# Fitting a nanobody to a MANSC domain

A tyrosine on a strand of the target, human MANSC domain-containing protein 1, sits in a hydrophobic patch bordered by charged residues. Our binder is a nanobody modelled against this part of the MANSC domain.

Target sequence: SLEDVVIDIQSSLSKGIRGNEPVYTSTQEDCINSCCSTKNISGDKACNLMIFDTRKTARQPNCYLFFCPNEEACPLKPAKGLMSY

Starting nanobody: EVQLVESGGGLVQAGGSLRLFCAASGFNVEDYVVSWLRQAPGKRREWVALIAYFGVINYADSVKDRFTISRDNAKNTVSLQMNSLKPEDTAIYFCARARVFAAPLGVGDYAYWGQGTQVTVSS

All structures and binding outcomes here are a computer model's predictions about the interface, not measurements. Numbering is sequential along each chain and follows no antibody scheme.

That tyrosine, target Tyr64, initially meets Tyr53 and Phe54 of the binder's CDR2 loop, while CDR1 and CDR3 form salt bridges to target Lys56 and Glu21. Each mutant is built from, and compared with, the best design so far: the parent sequence.

## The hydrophobic patch and its neighbors

Is Tyr32Arg + Phe54Met + Phe101Leu an improvement over the parent sequence?

Result: No, it is predicted to be a large step backward. Each binder loop loses a ring: Tyr32 from target Glu21, Pro22 and Pro61, Phe54 from the Tyr64 patch, and Phe101 from a surface including Leu13 and Phe66. The mutant cannot be placed reliably, and no single mutation can be blamed.

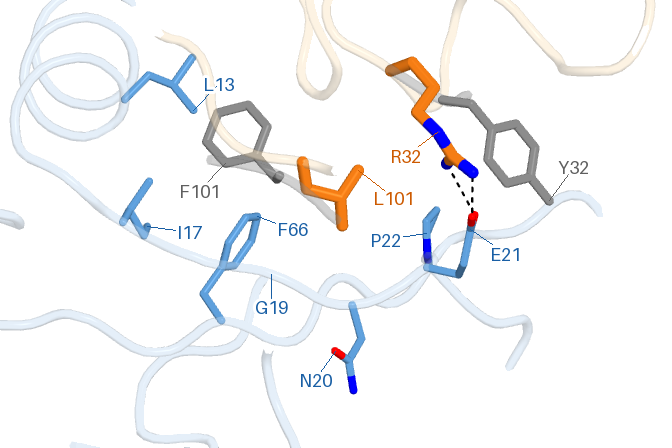
Phe101Leu and Tyr32Arg near target Leu13, Glu21, Pro22 and Phe66, with old side chains gray, new ones orange and target residues blue. Each close-up shows one of several predicted models, with close polar atoms joined by dashes; the text goes by what most predictions agree on, which may be fewer bonds.

Should Phe54Leu be considered a gain-of-binding mutation?

Result: No, it probably loses predicted binding. Binder Phe54 spans target Ile9, Ile51, Tyr64 and Leu82, whereas leucine keeps only Tyr64. Binder Tyr53 gains a hydrogen bond, but Tyr32 and Val56 lose contacts. A broad ring seems to cover this patch better than a smaller, branched side chain.

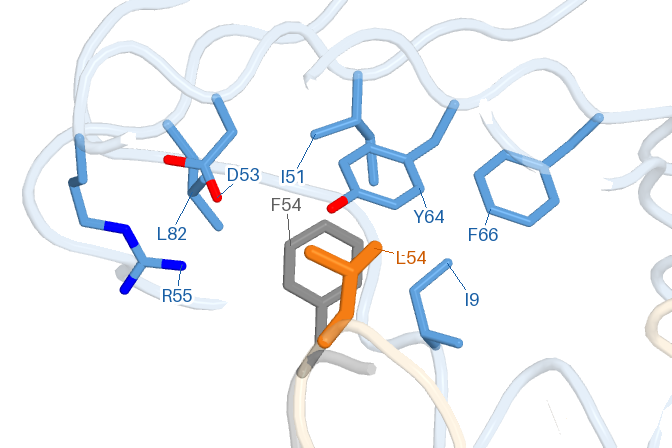
Phe54Leu among target Ile9, Ile51, Tyr64 and Leu82.

Does Phe54Met + Val56Gln + Ala102Glu weaken or strengthen the association?

Result: It greatly weakens the predicted association. Besides removing the ring at 54, it puts a polar group where binder Val56 meets target Ile9 and Gln10, and a charge where Ala102 grazes target Leu13, Ile17 and Arg18. Poorer hydrophobic coverage is plausible, but no dependable structure confirms it.

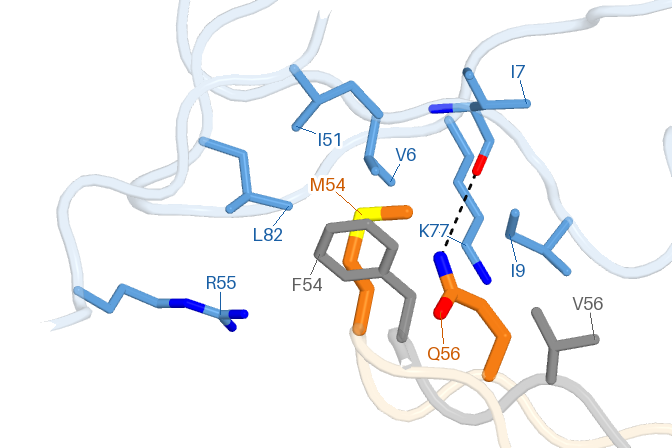
Phe54Met and Val56Gln with target Ile9, Ile51 and Leu82.

Plainly, does Phe54Tyr + Arg99Ile + Phe101Leu help or harm binding?

Result: It helps slightly in the prediction, and all three mutations enter the parent sequence. Binder Tyr54 keeps a ring on the patch, giving up target Ile9 but hydrogen-bonding to Asp53. In CDR3, Ile99 rests against target Glu21, which arginine only brushed, and their backbones share a hydrogen bond. Binder Leu101 covers less than phenylalanine but retains target Leu13 and the backbone bond to Gly19. The credit cannot be divided.

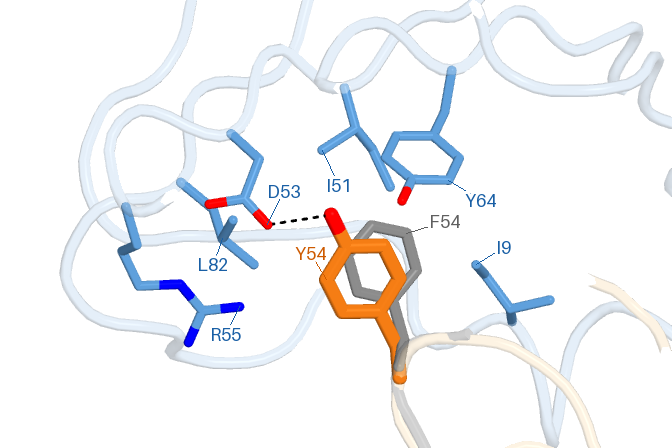
Phe54Tyr beside target Ile51, Asp53, Tyr64 and Leu82.

Weaker or stronger: the binder with Glu30Asp + Tyr54Phe + Ile99Thr?

Result: Neither, as predicted binding is about level, so the parent sequence stays. Binder Phe54 trades the bond to target Asp53 for contact with Ile9. Thr99 preserves the backbone bond to target Glu21, which evidently does not require isoleucine. In CDR1, Asp30 gives up only a faint touch on target Gln60.

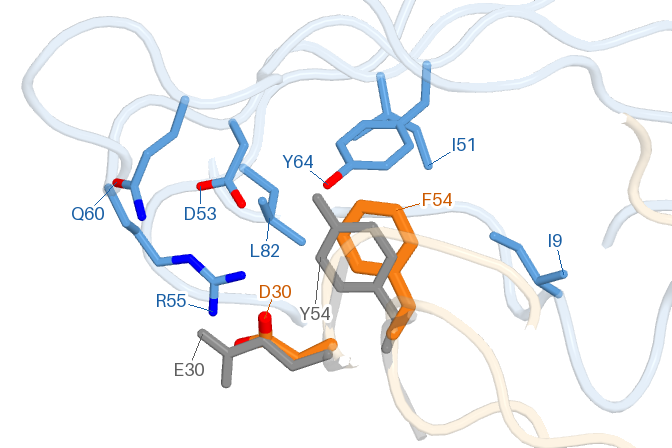
Tyr54Phe and Glu30Asp with target Ile9, Asp53, Gln60 and Tyr64.

## Where the target's helix meets its strands

Does Ile57Lys + Leu101Phe + Ala102Trp loosen or tighten the binder's grip?

Result: It loosens the modelled grip severely. In the parent sequence, the Ile57 backbone bonds to target Gln10, Leu101 meets target Leu13, and Ala102 lies against target Arg18. The mutant's arrangement is uncertain. Since the starting design accommodates Phe101, suspicion falls more on the new charge at 57 or the bulk at 102.

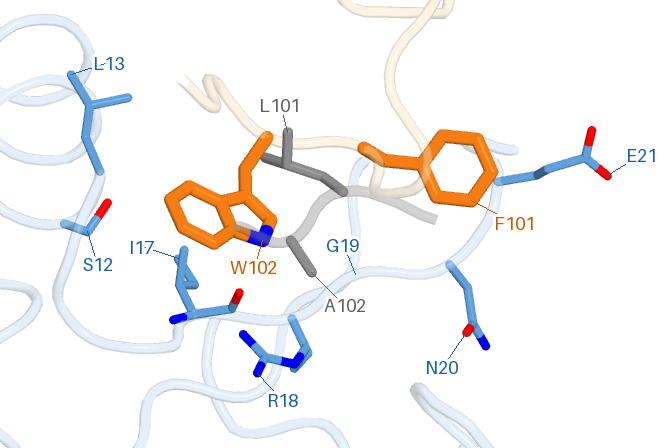
Leu101Phe and Ala102Trp near target Leu13, Ile17, Arg18 and Gly19.

Does Tyr54Phe + Ile99Thr + Ala102Ser improve on the parent sequence?

Result: No, it is predicted to be on par and is not kept. Binder Phe54 again swaps target Asp53 for Ile9, and Thr99 holds target Glu21. Ser102 only skims target Arg18, where alanine sat more closely, suggesting that a small side chain is tolerated even with looser contact.

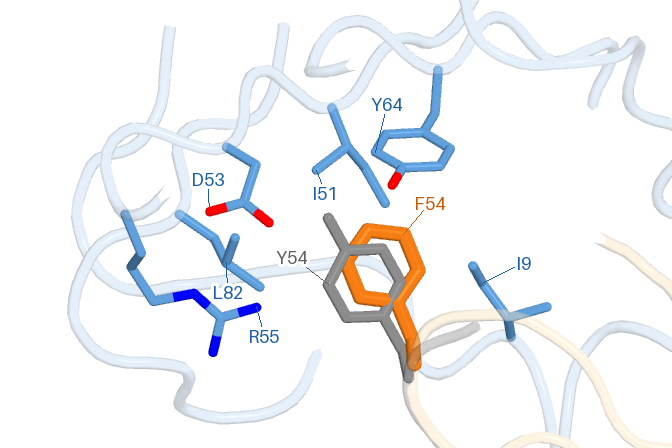
Tyr54Phe among target Ile9, Asp53, Tyr64 and Leu82.

Does Tyr32Ala + Val56Ser + Leu101Trp count as a gain-of-binding mutant?

Result: No, predicted binding falls sharply. It trims the binder side chains that cover target Pro22 and Pro61 (position 32) and the target helix (56), while enlarging the one against target Leu13 (101). Lost packing or crowding could be responsible, but the new contacts are too uncertain to tell.

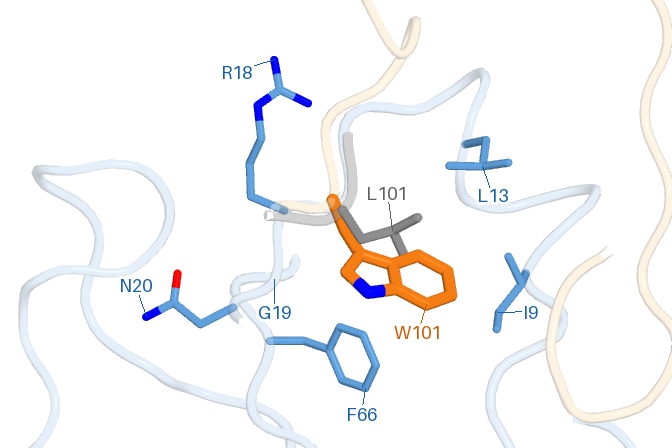
Leu101Trp with target Ile9, Leu13, Gly19 and Phe66.

Is the association weakened or strengthened by Tyr53Leu?

Result: It is greatly weakened in the model. Binder Tyr53 bridges target Ile9 on the helix and Tyr64 and Phe66 on a strand. With leucine, no convincing bound arrangement emerges. This lone mutation isolates the position's importance, probably because leucine lacks the ring's reach and flat face.

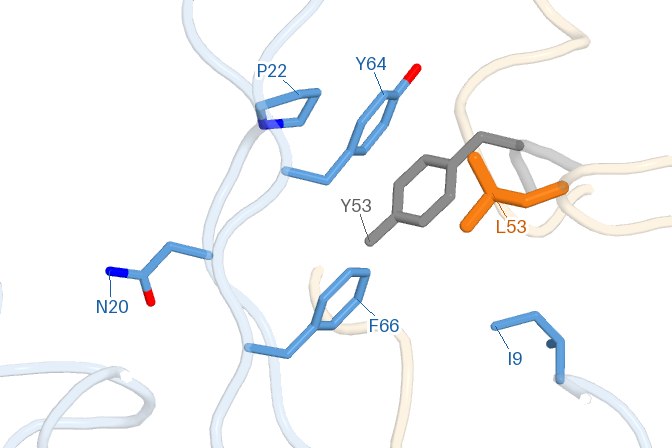
Tyr53Leu near target Ile9, Pro22, Tyr64 and Phe66.

## The charged rim and the surfaces beside it

Does Asn28Thr + Pro104Asp + Gly108Glu help or harm?

Result: It helps predicted binding, and the mutant becomes the parent sequence. In CDR3, Asp104 forms a salt bridge with target Arg18, where proline had no lasting contact. Binder Thr28 loses a light touch on target Gln60, and position 108 remains without a steady partner. Elsewhere, binder Val100 reaches target Ser42, while Ile99 loses its backbone bond. The new charge pair is the likeliest explanation, though it is not tested alone.

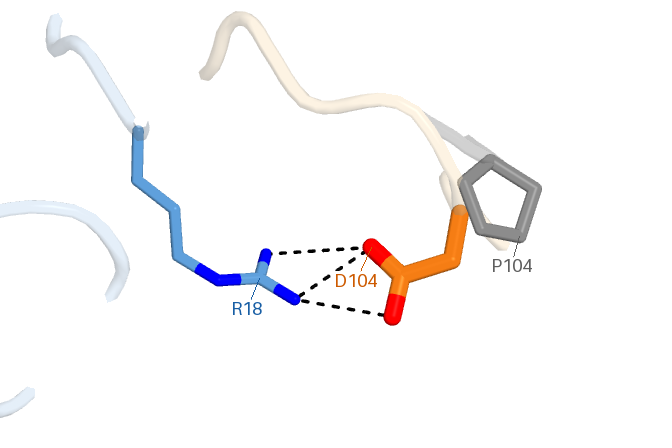
Pro104Asp beside target Arg18.

Weaker or stronger: the binder with Arg97Tyr?

Result: Slightly stronger, as modelled, and the mutation is carried forward. This CDR3 position exchanges its salt bridge with target Glu21 for a hydrogen bond and packing against the same residue. Binder Ile99 regains its backbone bond and Tyr53 reaches target Pro22, although Tyr32 and Ala103 shed contacts. A closer fit may outweigh the lost charge pair.

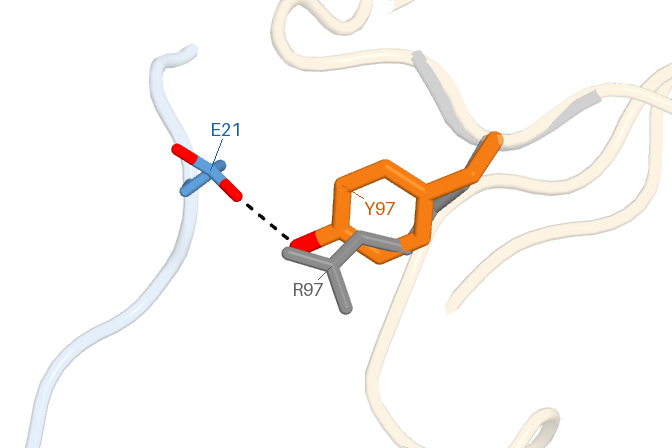
Arg97Tyr beside target Glu21.

Would Tyr32Val + Tyr54Lys + Ile57Asn weaken or strengthen the grip?

Result: The predicted grip is far weaker. The binder loses its rings against target Pro22 and Pro61 and against the Tyr64 patch, and changes the residue bonded to target Gln10. Lysine might in principle pair with target Asp53, but its charge may suit the hydrophobic surroundings poorly. No reliable structure settles the matter.

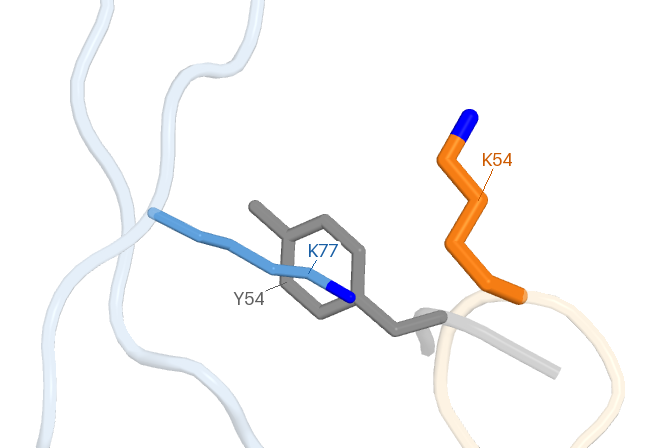
Tyr54Lys with target Lys77, the old binder laid onto the new pose.

Is Asp31Val an improvement over the parent sequence?

Result: No, it is a predicted step backward. In CDR1, Asp31 forms a salt bridge with target Lys56 and leans on Pro61. Valine only grazes these residues, and neighboring binder Tyr32 also slips off Pro61. The position appears to need the negative charge more than extra hydrophobic surface.

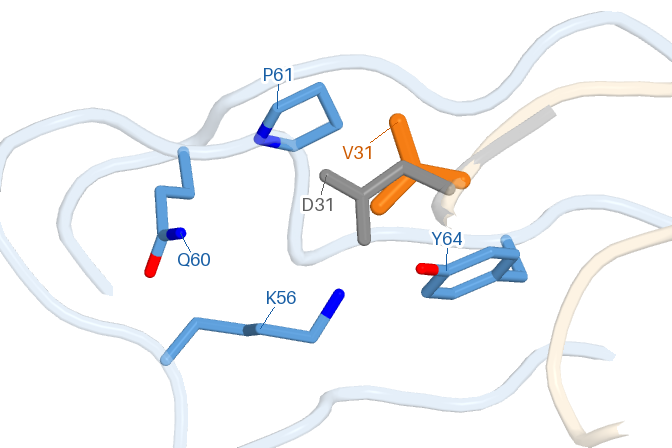
Asp31Val near target Lys56, Gln60, Pro61 and Tyr64.

Should Tyr54Phe + Asn58Trp + Val100His be considered a gain-of-binding mutant?

Result: No, it loses computed binding. Binder Trp58 adds target Ser14 to its Leu13 contact, and His100 adds target Asn20 to Ser42. However, the bond to target Asp53 disappears, and binder Tyr53, Val56 and Ile99 lose packing. Because Tyr54Phe appears in two neutral mutants, the larger residues at 58 and 100 are likelier causes.

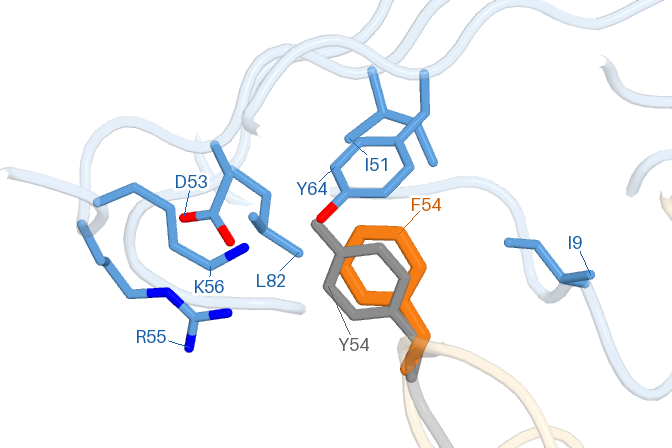
Tyr54Phe with target Ile9, Ile51, Asp53 and Tyr64.

Does Tyr32Leu + Ile57Asn + Ala102Phe weaken or strengthen the association?

Result: It is predicted to weaken it greatly. The binder loses its ring over target Pro22 and Pro61, turns polar at 57, and gains bulk beside target Arg18. Each position has featured in other steep losses, but never alone, and this mutant's placement is too doubtful to reveal the cause.

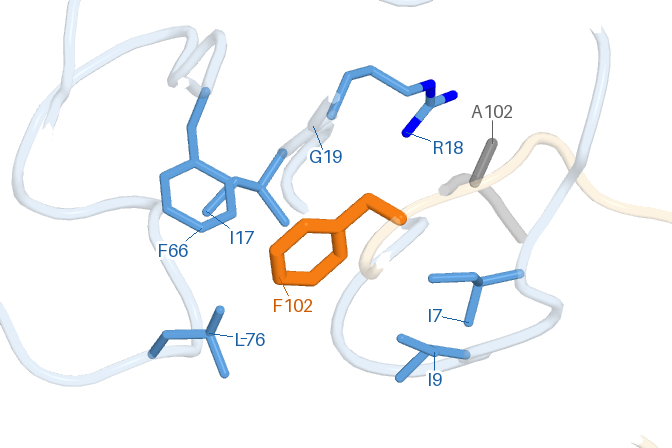
Ala102Phe near target Ile17, Arg18, Gly19 and Phe66.

## The whole interface

The best design carries Asn28Thr + Phe54Tyr + Arg97Tyr + Arg99Ile + Phe101Leu + Pro104Asp + Gly108Glu. Its predicted binding is far better than the starting nanobody's, with moderate confidence in the modelled interface.

Final sequence: EVQLVESGGGLVQAGGSLRLFCAASGFTVEDYVVSWLRQAPGKRREWVALIAYYGVINYADSVKDRFTISRDNAKNTVSLQMNSLKPEDTAIYFCAYAIVLAADLGVEDYAYWGQGTQVTVSS

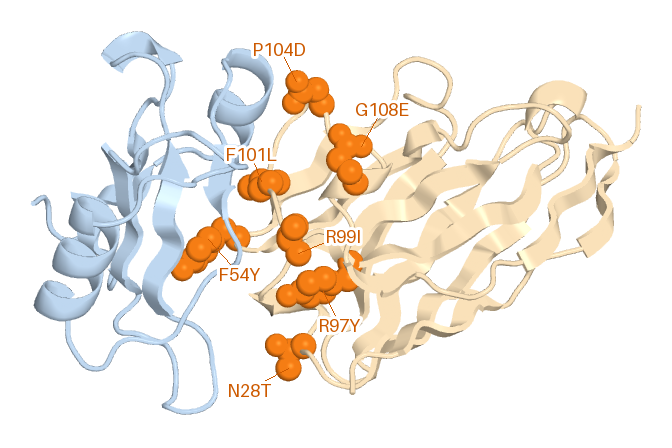
The final complex, with the target pale blue, the binder pale orange and side chains that differ from the start as orange spheres.

The predictions favor aromatic rings on the patch around target Tyr64: tyrosine at binder position 53, and tyrosine or phenylalanine at 54. At the rim, they favor binder Asp31 facing target Lys56, probably Asp104 facing Arg18, and, slightly, Tyr97 over arginine at Glu21. Backbone bonds to target Glu21 and Gly19 allow some choice of binder side chain, with isoleucine or threonine at 99 and leucine or phenylalanine at 101.

The predictions disfavor leucine at binder 53 and probably at 54, and valine at 31. On the less direct evidence of combined mutations, they also favor keeping binder Tyr32, Val56 and Ile57, and avoiding added bulk at 58, 100 and especially 102.